How do you get a grip on a protein surface that is partly greasy and partly acidic? Our target is HypA, a nickel metallochaperone for hydrogenase maturation, from an unclassified Gemmatimonadota bacterium. At this site, a strand mixing hydrophobic and polar side chains runs into a loop crowded with carboxylates, and burying those groups costs energy unless they find partners. Every structure and binding effect we discuss is computed, not measured.

Here is the target: MHELSIALEISRLAEERLGRGGLQDLVTVGLEVGNDSGVEAHNLQFCLEALLAPPFRARPLMQLVEGDALRITFLEVDDEHSDDRAA

And here is our starting nanobody, the first working design: QVQLVESGGGLVQAGGSLRLSCTASGYPVSNFRSAWYRQAPGKERELVAAIYINGSTKYADSVKGRFTISRDNTKNTVSLQMDSLKPEDTAVYYCNAKRPRGDPSDSSQFWGQGTQVTVSS

Predicted complex (target, then binder):
Amino acid sequence: MHELSIALEISRLAEERLGRGGLQDLVTVGLEVGNDSGVEAHNLQFCLEALLAPPFRARPLMQLVEGDALRITFLEVDDEHSDDRAA
Amino acid sequence: QVQLVESGGGLVQAGGSLRLSCTASGYPVSNFRSAWYRQAPGKERELVAAIYINGSTKYADSVKGRFTISRDNTKNTVSLQMDSLKPEDTAVYYCNAKRPRGDPSDSSQFWGQGTQVTVSS
């Protein structure tokens, strides 16, 4: 339940960082998920996989850590397709 | 300090096969996008194949169905199996590793020195 809202926010933040249309080029969303974050990592991964299902291609990659962290650690994009992609 | 060392290049007859290997030191290959690029004389360097951090792959149209990129996290290597080789595949092949960051503009890249592949007719 609350993991879906978090997954939507992660997707929003990723698009904000990549620019308009940037989720189309996204390949990996790196995440840190703390054991005190209040987030069930398995459920968050399921929600992100659903939101990033085709036509998107990205997959979450989670690192479980100690503490309360919940953050995007990296965004991997496929920038070999387009020199004209939106900034 | 990240270092990439290619091996497996050489001379092969058209229709033959080669396997290129790229051994990384200074980082686990699982944390980087790995790729093979090639450059023939008088041409621009082009992407041949990539394997992304999440394990998915991408191939140039000219090599699809003939080349396979793979990653071995235990040996810390990235390989390119090249089958059904054509004279047009003749080039210097370069291993590439790209480290993404929270902002894509902060990516770091590393290159090997290259290995020659020559396909004779």

We number sequentially along each chain, without an antibody scheme. Every swap is in the binder.

## Step 1: Two threonines

We begin in CDR3 with R101→T/G102→T. R101 makes a backbone-to-backbone hydrogen bond with target L75, while G102 only grazes that strand. With these swaps, the binder is predicted to bind more avidly, and this becomes the working design.

The backbone bond survives and T102 packs against target T73, though binder P100 loses contact with target E76. Threonine favors extended backbones, which may suit a loop lying along a strand.

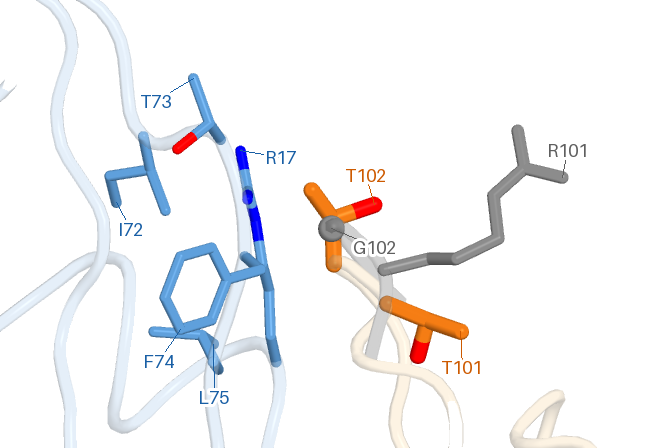
R101→T/G102→T beside target T73 and L75, with old side chains gray, new ones orange and target residues blue. These views use one predicted model apiece and draw its polar contacts as dashes; the text follows the consensus of the predictions, so the two can differ.

## Step 2: Moving a tyrosine

Next comes Y52→E/P100→Y. Y52, in CDR2, rests on target V27, E76 and D78, and P100 on target F74. Binding is expected to stay about level, so we keep the working design.

Y100 packs on target L75 and E76 and hydrogen-bonds to the V77 backbone, but E52 brings negative charge close to E76. Gain and penalty may cancel.

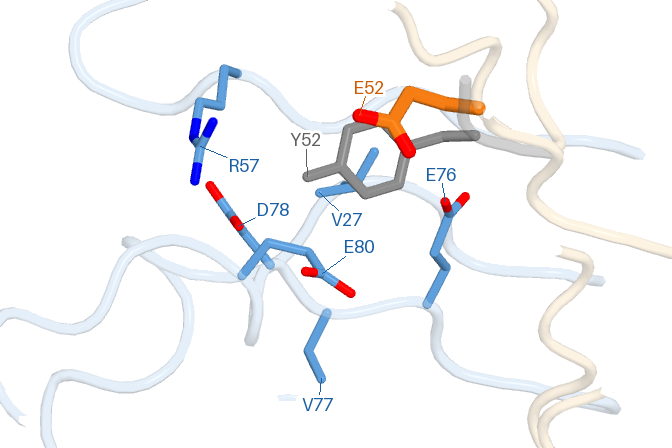
Y52→E near target V27, E76 and D78.

## Step 3: Across CDR2

Consider Y52→P/N54→D/S56→R. Y52 covers target V27, E76 and D78, N54 hydrogen-bonds to target T28 and the V27 backbone, and S56 brushes V27 and R59. The predicted consequence is much weaker binding.

No reliable pose emerges. Proline may distort the loop, and aspartate lacks asparagine's side-chain hydrogen-bond donor, but we cannot separate these effects.

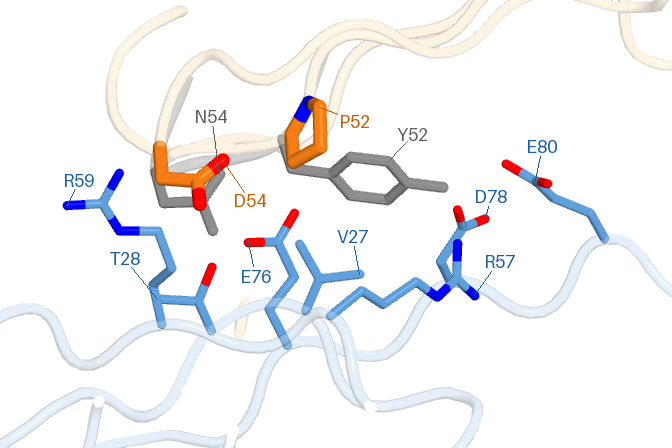
Y52→P and N54→D near target V27, T28 and E76.

## Step 4: Serine, tyrosine, proline

Now take Y52→S/T101→Y/D103→P. Y52 still lies over target V27, E76 and D78, T101 holds the backbone of target L75, and D103 has no steady partner. As modelled, this binder may well hold the target more tightly, and we carry all three swaps forward.

S52 hydrogen-bonds to target T28 and E76. Binder R33, in CDR1, gains packing on target E76 and D78 and a salt bridge to E76, plausibly because the ring at 52 is gone. Y101 keeps the backbone bond and adds packing on target R17 and L75, while P103 makes only glancing contact. These gains seem to outweigh some lost packing, including that of T102 on target T73.

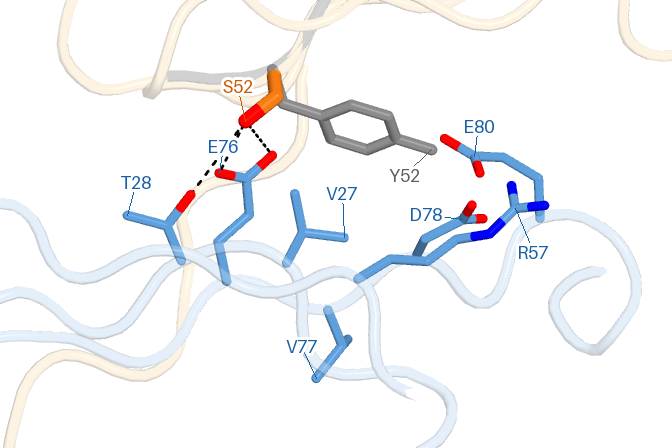
Y52→S among target T28, E76 and D78.

## Step 5: CDR1 and CDR2

In F32→L/N54→S, F32 has no steady target contact, whereas N54 hydrogen-bonds to target V27 and T28 and leans on R59. We expect binding to fall far below the working design's.

L32 finds no partner either. S54 only skims the target, and neighboring S52 loses both hydrogen bonds. Serine may be too short to anchor the loop.

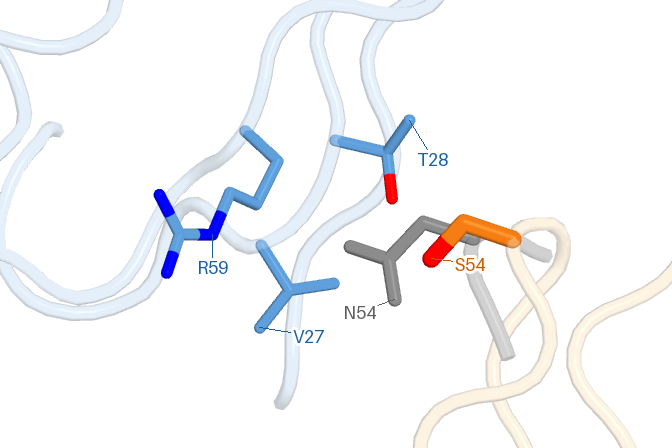
N54→S beside target V27, T28 and R59.

## Step 6: Three contact residues

I53→N/K58→R/Y101→V changes three residues at the interface. I53 packs on target F74 and E76, K58 pairs with target D78 and E80, and Y101 lies against target R17 and L75. Predicted binding worsens sharply.

N53 keeps its predecessor's contacts, but with a polar group against a phenyl ring. R58 bridges only to D78, V101 stops packing on L75, and S52's hydrogen bonds vanish. New bonds elsewhere apparently cannot compensate.

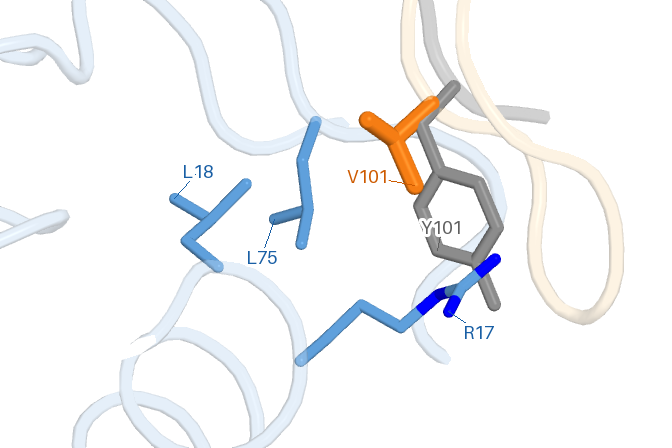
Y101→V near target R17 and L75.

## Step 7: Position 54 and late CDR3

We try N54→S/S107→P/S108→K. N54 is bonded to target V27 and T28, and neither original serine has a steady partner. This variant is predicted to bind far less avidly.

P107 just brushes target R17, and K108 engages nothing. The hydrogen bonds at 54 and 52 disappear again, a likely cause, and K58 stops packing on target D78.

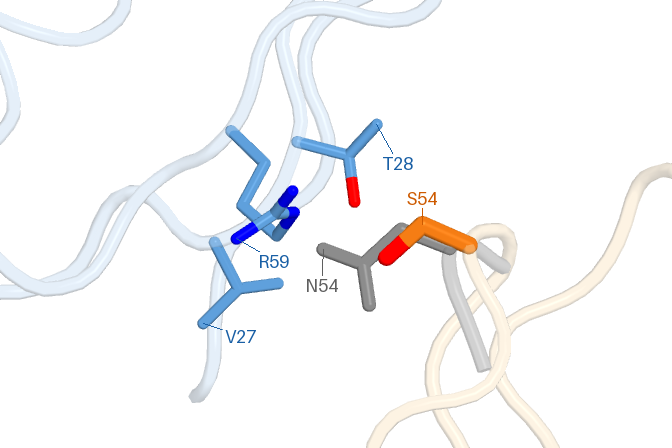
N54→S facing target V27, T28 and R59.

## Step 8: Without the proline

N54→S/S108→K replaces the same bonded asparagine and idle serine, leaving S107 alone. Binding is expected to decrease relative to the working design, though less steeply than in step 7.

The same CDR2 bonds are missing, and K108 remains unpaired. The comparison suggests that proline at 107 carried its own cost, perhaps by constraining CDR3.

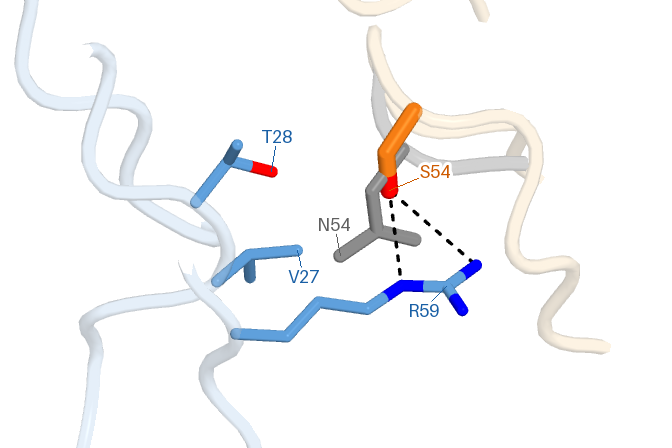
N54→S with target V27, T28 and R59.

## Step 9: Two serines

N54→S/Q109→S pairs the asparagine that grips target V27 and T28 with a glutamine that has no lasting contact. The prediction is a large loss of binding.

S54 packs on target R59, but neither it nor S52 hydrogen-bonds to the target. S109 stays unengaged, so the contacts don't explain why this drop exceeds step 8's.

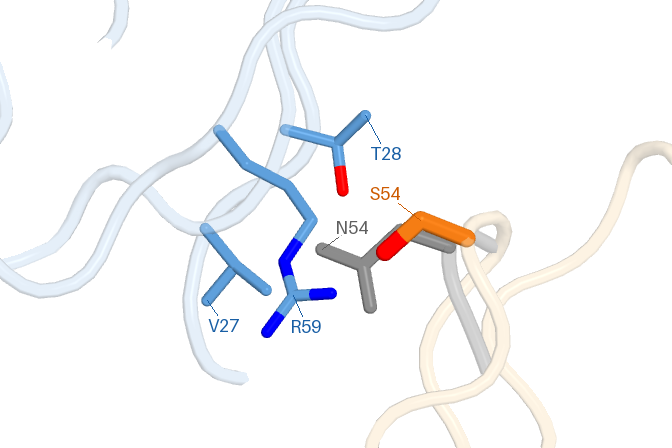
N54→S alongside target V27, T28 and R59.

## Step 10: Redistributing bulk

Next is I53→S/N54→Y/P103→I. I53 sits on target F74 and E76, N54 bonds to V27 and T28, and P103 grazes target I72 through F74. As modelled, the binder may well hold on much more weakly.

We get no trustworthy pose. Shrinking a packing residue while enlarging its polar neighbor could spoil CDR2's fit.

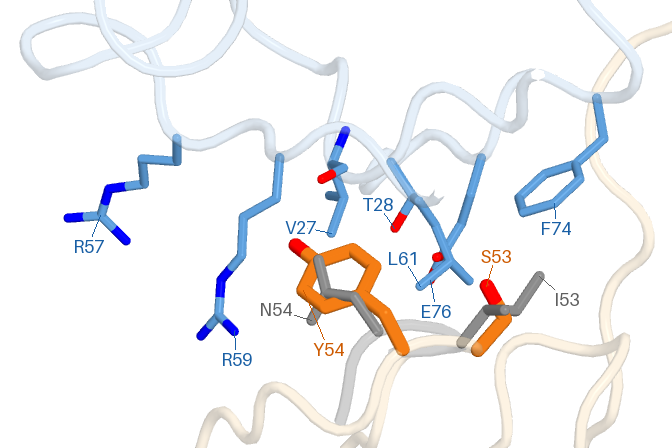
I53→S and N54→Y, overlaid on the earlier pose, near target V27, T28 and F74.

## Step 11: Phenylalanine at 52

In S52→F/T102→G/Q109→E, S52 bonds to target T28 and E76, T102 lightly touches target T73 and F74, and Q109 is free. We expect binding to drop steeply.

G102 and E109 change little at the interface. F52 packs where tyrosine once did, and R33 loses exactly the contacts it gained in step 4. That supports the idea that a ring here keeps the arginine from target E76.

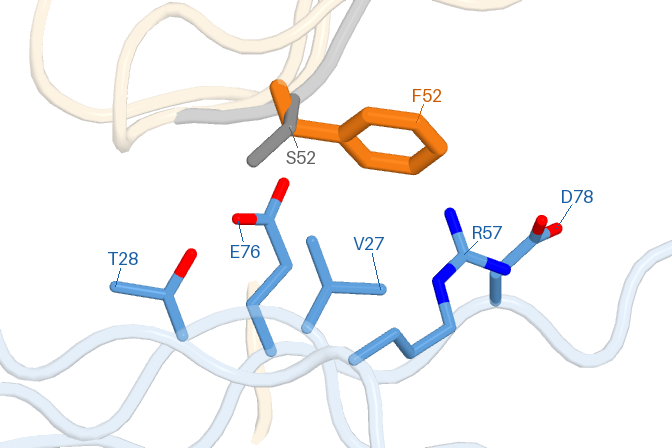
S52→F among target V27, E76 and D78.

## Step 12: Positions 54 and 56

N54→F/S56→G alters the asparagine bonded to target V27 and T28, and a serine that skims V27 and R59. Computed binding is far poorer.

The pose is too uncertain to read. Phenylalanine cannot supply the amide's hydrogen bonds, and glycine may loosen the loop.

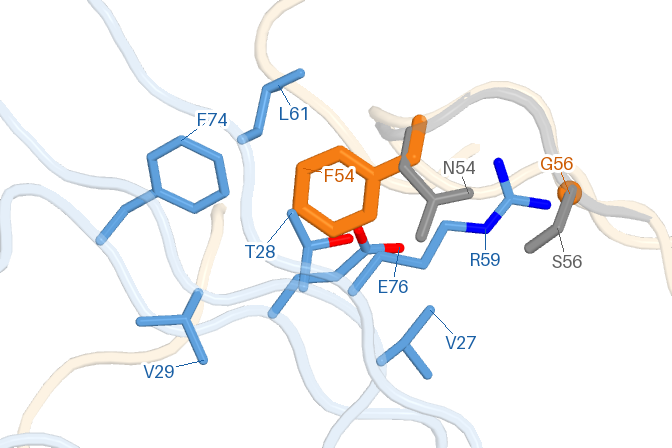
N54→F/S56→G, overlaid on the earlier pose, near target V27, T28 and R59.

## Step 13: Relocating an aspartate

Take S56→D/P100→I/D106→G. S56 brushes target R59, P100 packs on target F74 and E76, and D106 forms a salt bridge with target R17. This binder is predicted to bind much less avidly.

D56 gains a salt bridge to R59, and I100 contacts target L75 and V77. But the R17 bridge is gone, as is Y101's packing on L75, suggesting that CDR3 loses more than CDR2 gains.

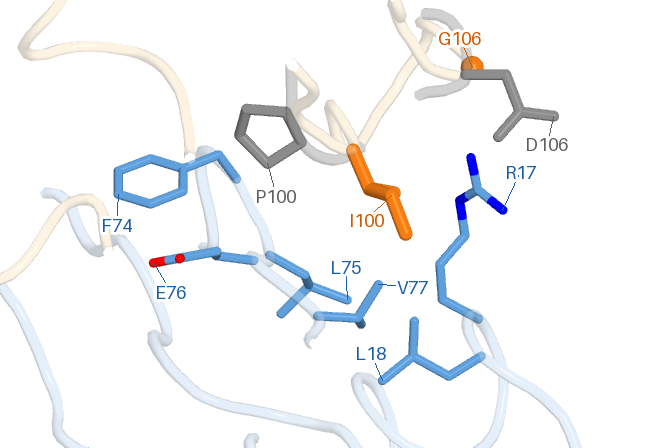
P100→I and D106→G near target R17, L75 and V77.

## Step 14: Two acids and a leucine

With S52→D/T102→L/D106→E, we replace the serine bonded to target T28 and E76, the threonine grazing T73 and F74, and the aspartate paired with R17. Binding is expected to decline severely.

No dependable pose results. D52 might repel target E76, but E52 was tolerated in step 2, so charge alone is an incomplete explanation.

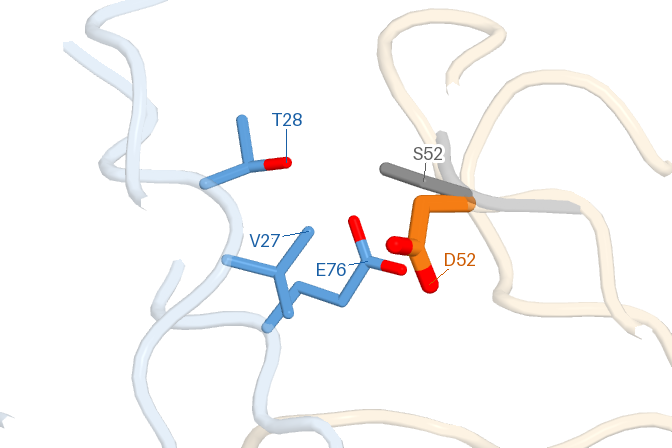
S52→D, overlaid on the earlier pose, near target T28 and E76.

## Step 15: Charges in CDR3

Now K98→R/T102→D. K98 bridges to target D79 and D83, while T102 sits lightly by T73 and F74. Modelled binding suffers heavily.

R98 keeps D79 and packs on target V77 but misses D83, and D102 finds no real partner. R33 also loses its bridge to target E80. Keeping a positive charge may not suffice when its geometry changes, and the added acid could hurt too.

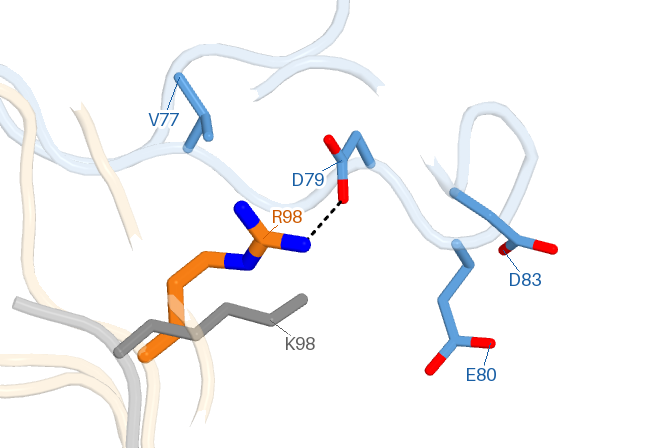
K98→R near target V77, D79 and D83.

## Step 16: Along the strand

P100→V/Y101→N changes the proline on target F74 and E76 and the tyrosine on target R17 and L75. As modelled, the variant may well bind far more weakly.

V100 still packs against the strand, but N101 has no steady contact, not even the backbone bond. Losing that attachment is the likeliest cause.

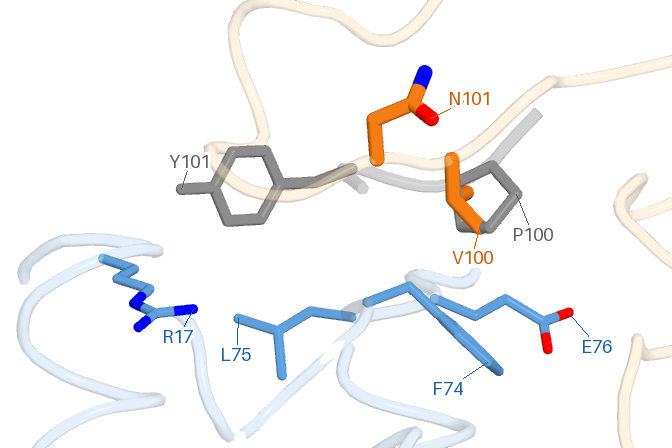
P100→V/Y101→N beside target R17, F74, L75 and E76.

## Step 17: Three rings

N54→F/P100→F/Y101→H replaces the partners of target V27 and T28, of F74 and E76, and of R17 and L75, respectively. We expect a major decrease in binding.

As with the other rings at 54, there is no credible pose. Disturbing both loops at once may leave neither anchored.

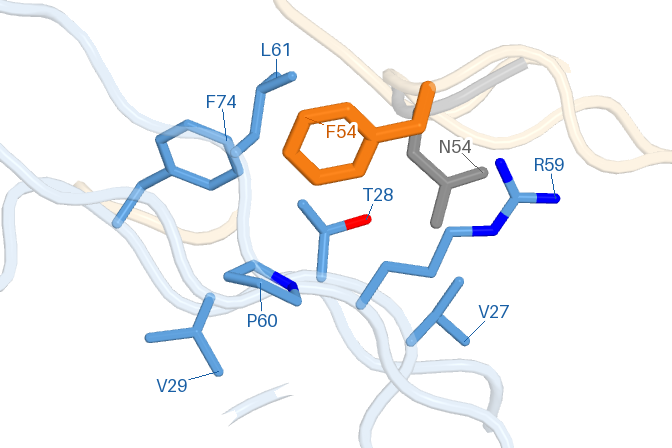
N54→F, overlaid on the earlier pose, near target V27, T28 and R59.

## Step 18: Tyrosine and lysine

In S56→Y/Y101→K, S56 just reaches target V27 and R59, and Y101 rests on target R17 and L75. Predicted binding deteriorates greatly.

Y56 finds no steady contact. K101 keeps L75 and bonds to the R17 backbone, but the pose shifts, and S52's hydrogen bonds and R33's bridge to target E80 are lost. Lysine may sit poorly beside a positively charged arginine.

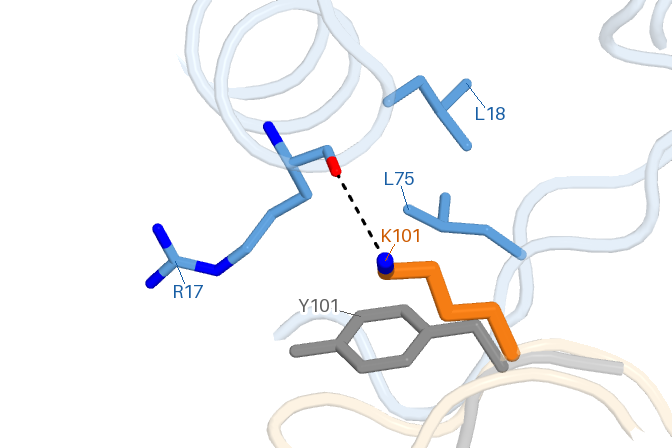
Y101→K near target R17 and L75.

## Step 19: Lysine at 100

We turn to N54→S/P100→K, with N54 bonded to target V27 and T28 and P100 packed on F74 and E76. The binder is predicted to be much less avid.

It docks differently: S54 bonds to target E80, and K100 bridges to E76 and D79 and bonds to the V77 backbone. These attractive contacts apparently cannot replace the earlier fit.

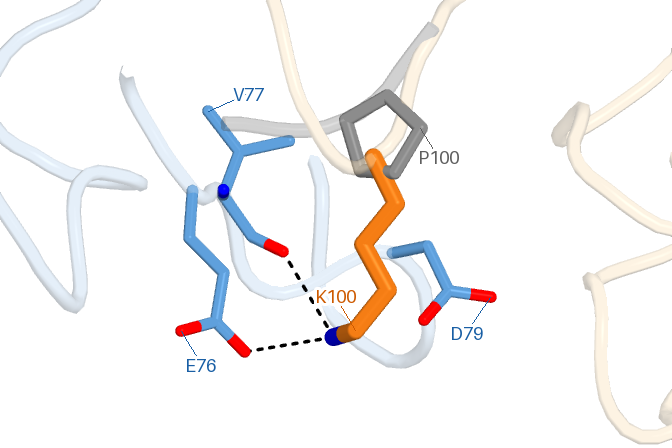
P100→K near target E76, V77 and D79, with the old binder overlaid on the new pose.

## What the target asks for

The best design overall comes from step 4 and differs from the start by Y52→S/R101→Y/G102→T/D103→P. It is predicted to bind far better than the start, with a confidently modelled interface.

Its sequence is: QVQLVESGGGLVQAGGSLRLSCTASGYPVSNFRSAWYRQAPGKERELVAAISINGSTKYADSVKGRFTISRDNTKNTVSLQMDSLKPEDTAVYYCNAKRPYTPPSDSSQFWGQGTQVTVSS

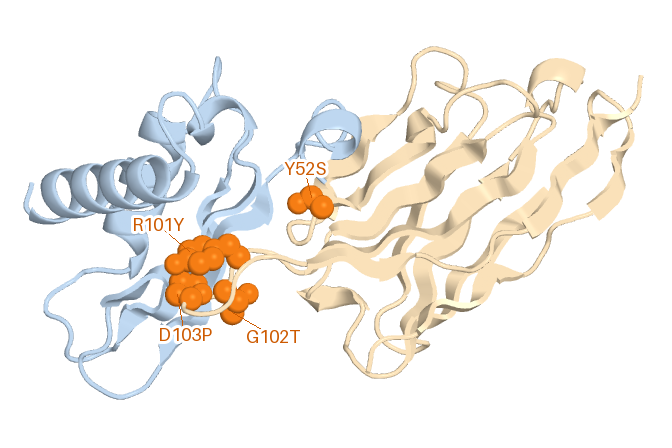
The whole final complex, with the target pale blue, the binder pale orange and the changed side chains as orange spheres.

Because swaps came in groups, the lessons for individual positions remain inferences. In CDR2, the predictions favor a small hydroxyl at 52 for target T28 and E76, a hydrophobic residue at 53 against target F74, and asparagine at 54 for target V27 and T28. Every replacement tried at 54 came with weaker predicted binding.

For the target's acids, they favor well-placed positive charges: binder R33 for E76, D78 and E80, K58 for D78 and E80, and K98 for D79 and D83. In CDR3, they favor keeping proline at 100 against the strand, an acid at 106 for target R17, and tyrosine at 101, which packs on target R17 and L75 while its backbone bonds to L75.

They argue against rings at 52 or 54, proline at 107, and any new salt bridge that comes at the expense of these contacts.